The target was an archaeal Phage-Barnase-EndoU-ColicinE5/D-RelE like nuclease 3 domain-containing protein.

Target sequence: MDIVFEINDRRGKKIFLTNKQEKHIITRHSDVKLENVRETIIDPLIIKKDKLDDDLNYYYKYDKIKKEYLLVVVKYLNGKGFILTSFYIKNIRK

Starting nanobody, numbered sequentially along its chain: QVQLVESGGGLVQAEGSLRLSCLVSGDSLGIEIMGWYRQAPGKQREFVARITFGDYISYADSVRGRFTISKDNSKKTLYLQMGSLQPEDTAVYYCRLLQDRFYWGQGTQVTVSS

Predicted complex (target, then binder):
Amino acid sequence: MDIVFEINDRRGKKIFLTNKQEKHIITRHSDVKLENVRETIIDPLIIKKDKLDDDLNYYYKYDKIKKEYLLVVVKYLNGKGFILTSFYIKNIRK
Amino acid sequence: QVQLVESGGGLVQAEGSLRLSCLVSGDSLGIEIMGWYRQAPGKQREFVARITFGDYISYADSVRGRFTISKDNSKKTLYLQMGSLQPEDTAVYYCRLLQDRFYWGQGTQVTVSS
Repeated sequence: MDIVFEINDRRGKKIFLTNKQEKHIITRHSDVKLENVRETIIDPLIIKKDKLDDDLNYYYKYDKIKKEYLLVVVKYLNGKGFILTSFYIKNIRK
Repeated sequence: QVQLVESGGGLVQAEGSLRLSCLVSGDSLGIEIMGWYRQAPGKQREFVARITFGDYISYADSVRGRFTISKDNSKKTLYLQMGSLQPEDTAVYYCRLLQDRFYWGQGTQVTVSS
């Protein structure tokens, strides 16, 4: 598993982005920049936990140029986080 | 808009197998996460299995080793192959996907007799 970067979430848990998931994000969501993914993890507007899947967390940060939110989807497993995908959306789900 | 239709449920004896299908219709571009969830009588809906567009797969501990999630992008279909079924697997099974929002199917009943 090749790691593109790792960062600490606000609880101190390490979150990883792999080469495979980076390629997925860039290929499918060409408007997503990795520095914005990093900033969303470091300084999110809000983090929502999946109501049915406790391992799955949704990080949101507003982008005022795009007038959309960057969503970063993180899976936590054994005290570590893995970025599954990232893309822009118009609304935060409640 | 996207619609999900589950199929493949039914009555099966313990230790038996079933394959569930979830047909995705409509505009399926941008689907990022697909999964199976289930709700047994008197219980809350729970996670079963999840697959991302990039083929990252996760299972609930209770089904790991017995169930296999897969997808066929050309058929716009999500599958759940269920093996070694036990009465505790009896539930309505739902597919869910994440695109611009979460979408749910209407569910398919799986009943495992002892």

All structures and effects described here came from computer prediction, not from measurement.

## Candidate 1: position 33

With isoleucine 33 changed to phenylalanine in CDR1, predicted recognition of the target was about equal to that of the starting design, which remained the current lead. Isoleucine had only grazed target Val73, whereas the ring lay against Leu56, Val73 and Leu84. Binder Glu32 lost its hydrogen bond to target His24, perhaps offsetting the added hydrophobic contact.

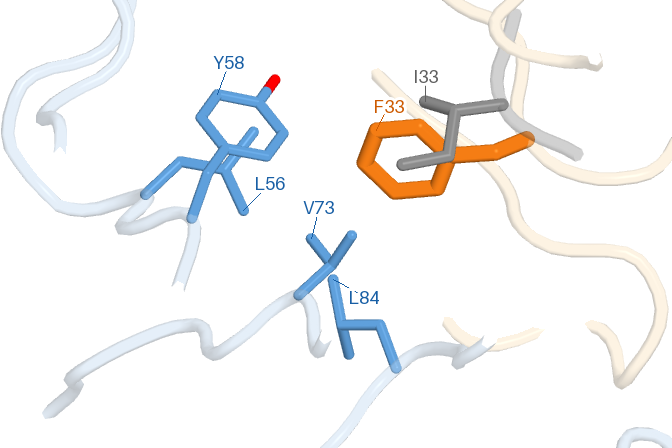
Isoleucine 33 to phenylalanine near Leu56, Val73 and Leu84, with the old side chain gray, the new one orange and target residues blue. Dashes in these pictures mark polar contacts in a single prediction; a bond that most other predictions lack is treated as absent in the text.

## Candidate 2: positions 30 and 96

With glycine 30 changed to tyrosine and arginine 96 to histidine, predicted binding deteriorated sharply. Gly30 in CDR1 had skimmed target Arg28, and Arg96 in CDR3 had formed a salt bridge with target Asp50. The variant could not be placed reliably, and this pair alone did not separate the two effects.

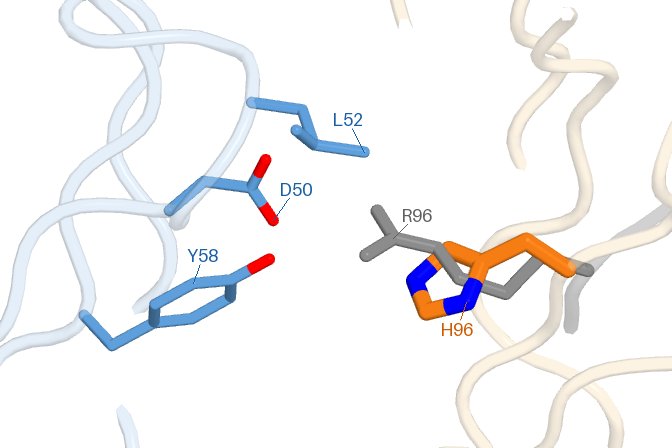
Arginine 96 to histidine near target Asp50, Leu52 and Tyr58.

## Candidate 3: positions 54 and 96

For glycine 54 to tryptophan with arginine 96 to alanine, the prediction was much worse, with no dependable binding arrangement. The backbone of Gly54 in CDR2 had hydrogen-bonded to target Lys20. Tryptophan may have crowded that spot, but alanine also removed the charge facing target Asp50.

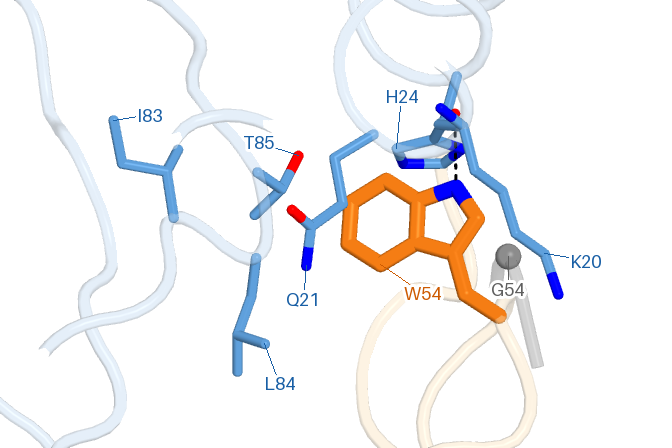
Glycine 54 to tryptophan near target Lys20, Gln21 and His24.

## Candidate 4: position 96

Changing only arginine 96 to histidine gave a binder predicted to grip less tightly, and its placement was uncertain. Histidine, shorter and mostly neutral, probably could not replace the salt bridge to target Asp50. The drop was smaller than in candidate 2, suggesting that Tyr30 had added a cost there.

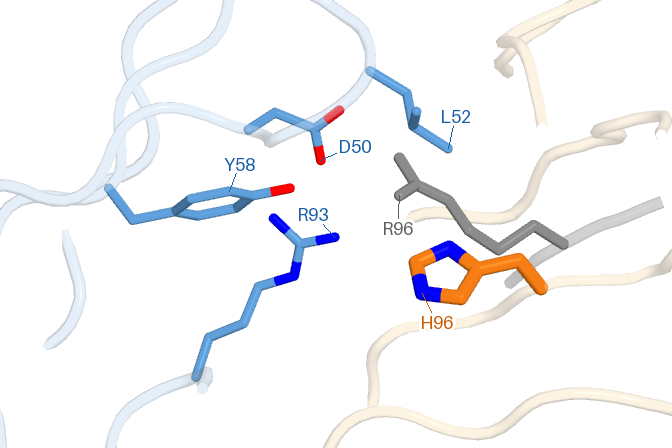
Arginine 96 to histidine near target Asp50, Tyr58 and Arg93.

## Candidate 5: position 31

In the isoleucine 31 to leucine variant, predicted recognition matched that of the current lead. This CDR1 residue lost its backbone hydrogen bond to target Arg28 and kept no stable contact, while binder Glu32 lost its salt bridge to the same arginine. Both links therefore appeared dispensable.

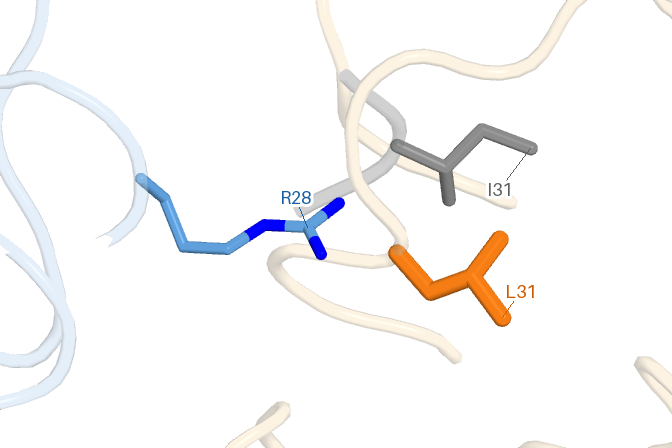
Isoleucine 31 to leucine beside target Arg28.

## Candidate 6: position 53

On changing phenylalanine 53 to tyrosine in CDR2, modelled binding persisted essentially unchanged. Phenylalanine had rested against target His24 and Arg28. Tyrosine stayed against Arg28 and hydrogen-bonded to it but left His24, apparently an even trade.

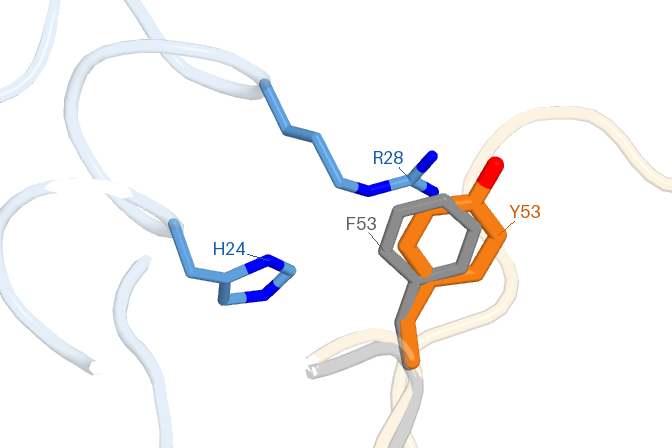
Phenylalanine 53 to tyrosine beside target His24 and Arg28.

## Candidate 7: positions 56 and 58

For tyrosine 56 to aspartate with serine 58 to glutamate, both in CDR2, the prediction was far better, and this became the current lead. Tyr56 had lain against target Lys75 and Leu84; aspartate kept the Leu84 contact and formed a salt bridge with Lys75. Glu58 gave up serine's hydrogen bond to Lys75 and sat near the like charge of target Asp55, while binder Leu98 gained contact with target Tyr58. Acidic groups around the lysine plausibly helped, though neither change was tested alone.

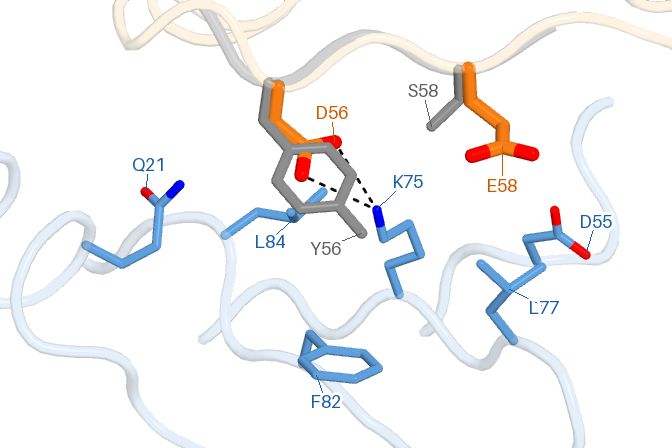
Tyrosine 56 to aspartate and serine 58 to glutamate near target Asp55, Lys75 and Leu84.

## Candidate 8: positions 32 and 99

The binder with glutamate 32 changed to alanine and glutamine 99 to tyrosine was predicted to hold the target far less tightly and had no trustworthy orientation. Glu32 had hydrogen-bonded to target His24, His29 and Thr85, paired with Arg28 and touched Phe87. Gln99 in CDR3 had only brushed target Phe87 and Arg93. Losing the glutamate's polar network was the likelier cause, although tyrosine may have contributed.

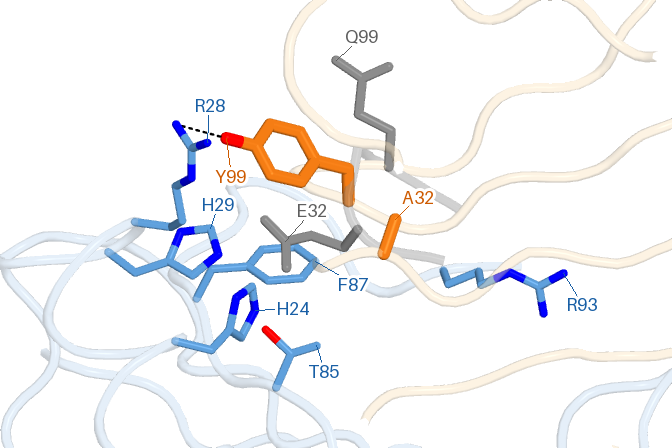
Glutamate 32 to alanine and glutamine 99 to tyrosine near target His24, His29, Thr85 and Arg93.

## Candidate 9: position 53

In the phenylalanine 53 to tryptophan variant, computed recognition was level with that of the current lead. The larger ring met the same target residues, His24 and Arg28. Taken with the tyrosine result, this suggested a site that accepted different aromatic rings without rewarding size.

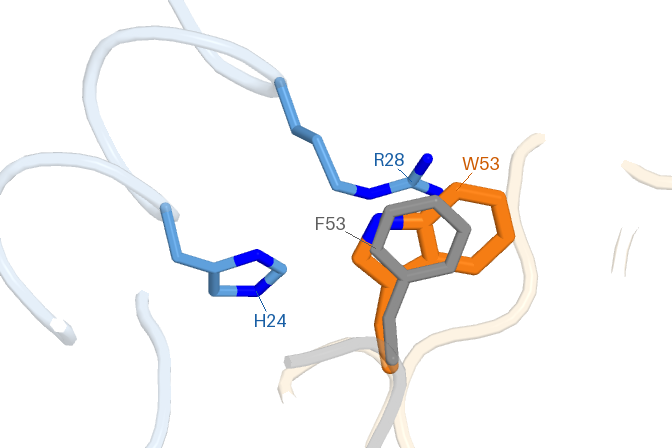
Phenylalanine 53 to tryptophan beside target His24 and Arg28.

## Candidate 10: position 52

With threonine 52 changed to valine in CDR2, predicted binding deteriorated greatly. Both side chains touched target Leu84, but the surroundings shifted. Binder Asp56 lost its Lys75 salt bridge and Leu84 contact, and binder Ile33 left target Val73, although Glu58 gained contact with Lys75. Valine resembles threonine in shape but lacks the hydroxyl, which may have held the loop in position.

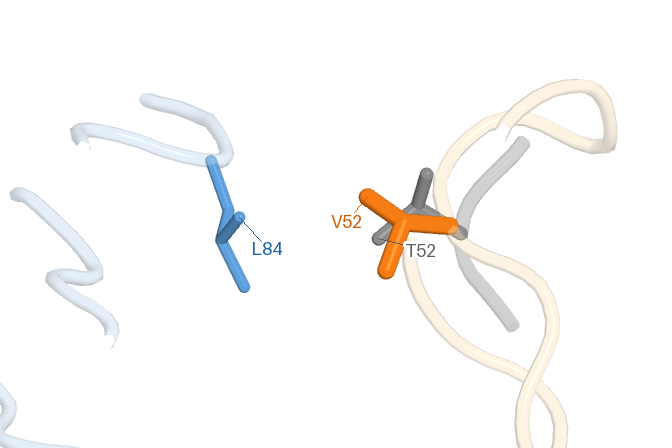
Threonine 52 to valine beside target Leu84.

## Candidate 11: position 54

For glycine 54 to serine, the prediction was better, making this the current lead. Serine kept the backbone hydrogen bond to target Lys20 and added a hydrogen bond to Gln21, suggesting that a small polar group suited this helix. The gain came even though binder Ile31 and Glu32 lost their bonds to target Arg28.

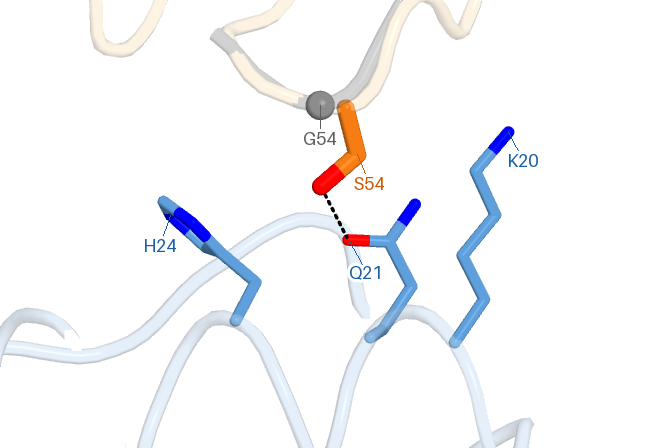
Glycine 54 to serine near target Lys20, Gln21 and His24.

## Candidate 12: positions 98 and 102

Changing leucine 98 to glycine and phenylalanine 102 to aspartate gave a far weaker predicted grip and no reliable placement. Both CDR3 side chains had rested against target Tyr58 and Arg93, so the pair of changes stripped much of the hydrophobic cover from that patch.

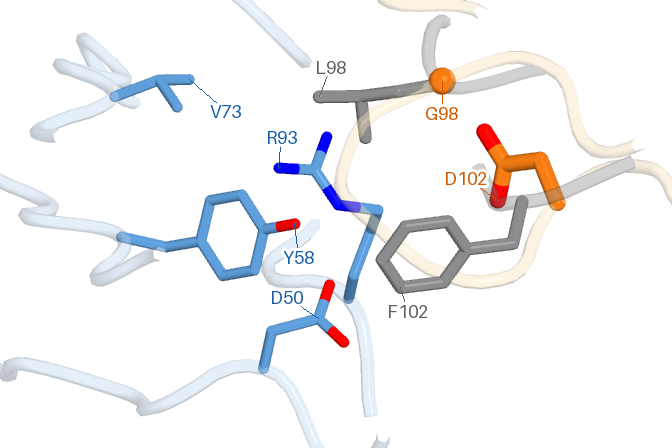
Leucine 98 to glycine and phenylalanine 102 to aspartate, laid onto the earlier design's pose, near target Tyr58 and Arg93.

## Candidate 13: position 96

In the arginine 96 to leucine variant, predicted recognition was far poorer than in the current lead, and the binding arrangement was unresolved. Leucine could offer no salt bridge to target Asp50. Together with histidine, it pointed to a need for a long, positive side chain here.

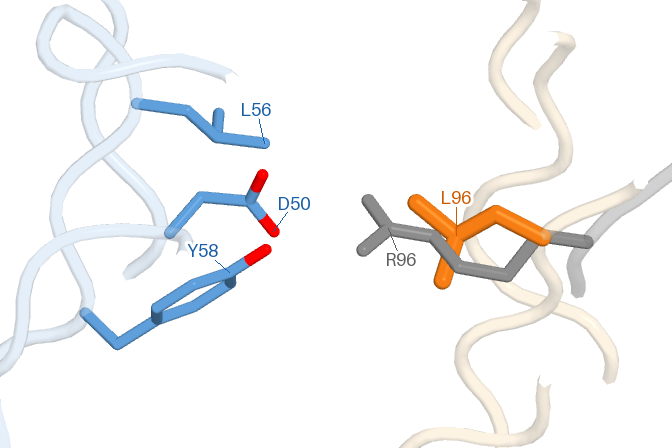
Arginine 96 to leucine near target Asp50, Leu56 and Tyr58.

## Candidate 14: position 102

With only phenylalanine 102 changed to aspartate, predicted binding improved, and this became the current lead. The ring's contacts with target Tyr58 and Arg93 gave way to a salt bridge with Arg93, apparently worth the nearby like charge of target Asp50. Binder Glu32 regained its bridge to Arg28, and framework Tyr37 hydrogen-bonded to target Asp53. Since aspartate helped alone, the loss in candidate 12 probably stemmed from removing Leu98.

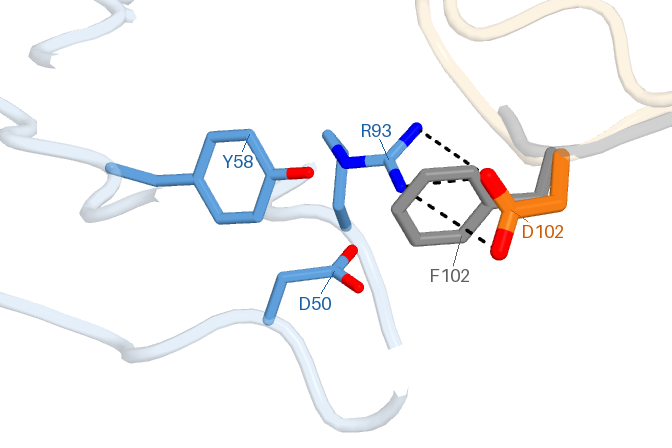
Phenylalanine 102 to aspartate near target Asp50, Tyr58 and Arg93.

## Candidate 15: position 30

For glycine 30 to leucine, the prediction showed no real difference, so the change was not kept. Glycine had grazed target Arg28, whereas leucine reached His29 and Phe87. Binder Ile31 and Ser54 also gained contacts, while binder Arg101 lost a backbone hydrogen bond to target Arg93. As at position 33, more hydrophobic contact brought no net benefit.

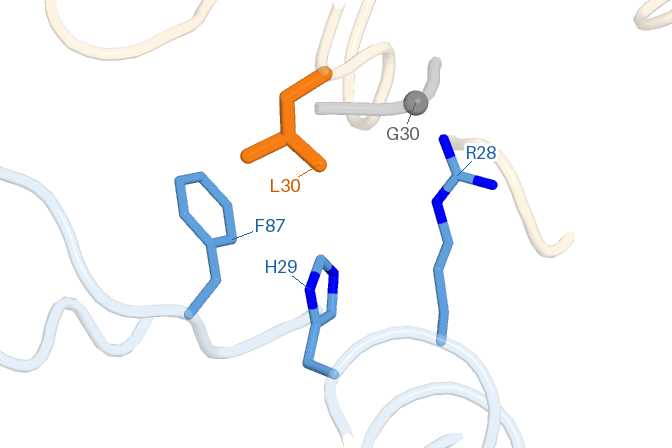
Glycine 30 to leucine near target Arg28, His29 and Phe87.

## Candidate 16: positions 32 and 58

The binder with glutamate 32 changed to tyrosine and glutamate 58 to aspartate was predicted to grip far less tightly and could not be positioned with confidence. Tyrosine was probably too bulky for the polar site at target His24, His29 and Thr85. Glu58 by now formed a salt bridge with target Lys75, which the shorter aspartate might have missed. Either change could have been responsible.

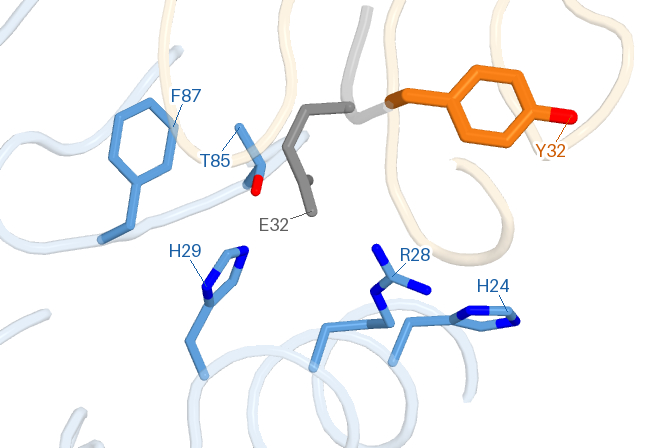
Glutamate 32 to tyrosine among target His24, Arg28, His29, Thr85 and Phe87.

## Candidate 17: positions 50 and 56

With arginine 50 changed to leucine and aspartate 56 to leucine, predicted recognition was far poorer than in the current lead. Arg50 in CDR2 had formed salt bridges with target Asp53 and Asp55, and Asp56 with Lys75. The leucines instead touched target Leu84, with Leu50 also meeting Lys75 and Leu56 meeting Gln21. Binder Glu58 and Arg96 lost their bridges to Lys75 and Asp53, respectively. Hydrophobic contact seemed a poor substitute for this charged network.

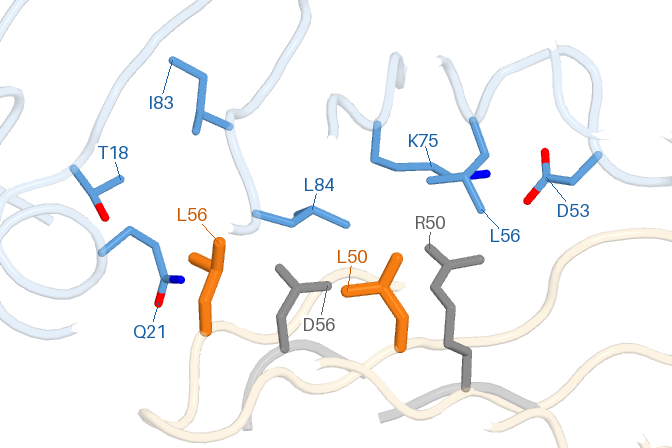
Arginine 50 to leucine and aspartate 56 to leucine near target Gln21, Asp53, Lys75 and Leu84.

## What the predictions favored

The best design was candidate 14, which carried glycine 54 to serine, tyrosine 56 to aspartate, serine 58 to glutamate and phenylalanine 102 to aspartate. It was predicted to bind far better than the starting design, with a confidently modelled interface.

Final sequence: QVQLVESGGGLVQAEGSLRLSCLVSGDSLGIEIMGWYRQAPGKQREFVARITFSDDIEYADSVRGRFTISKDNSKKTLYLQMGSLQPEDTAVYYCRLLQDRDYWGQGTQVTVSS

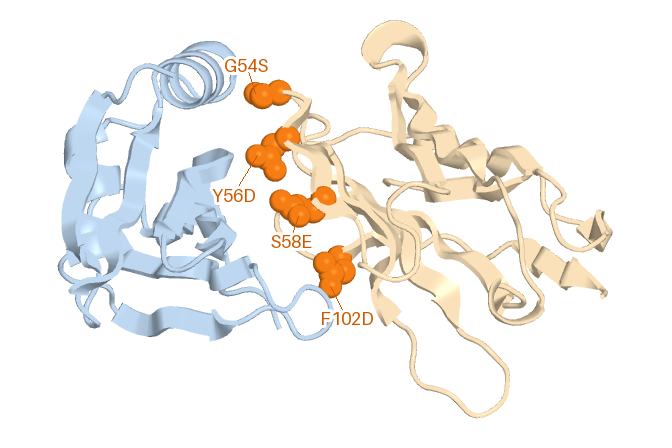
The final complex, with the target pale blue, the binder pale orange and side chains that differ from the start as orange spheres.

The predictions chiefly favored matched charges. Binder arginines at 50 and 96 faced target Asp50, Asp53 and Asp55, acidic residues at 56 and 58 faced Lys75, and aspartate at 102 faced Arg93. Polar groups also suited binder positions 32 (glutamate, by target His24, His29 and Thr85), 52 (threonine) and 54 (serine, by target Gln21). Nonpolar contact fitted best as leucine at 98, against target Tyr58, and an aromatic ring at 53, against Arg28.

The predictions argued against replacing Arg96 or removing the hydroxyl of Thr52 and, on evidence from paired changes, against losing Glu32, Leu98 or the charges at 50 and 56. Extra bulk at 30, 33 or 53 offered no predicted advantage.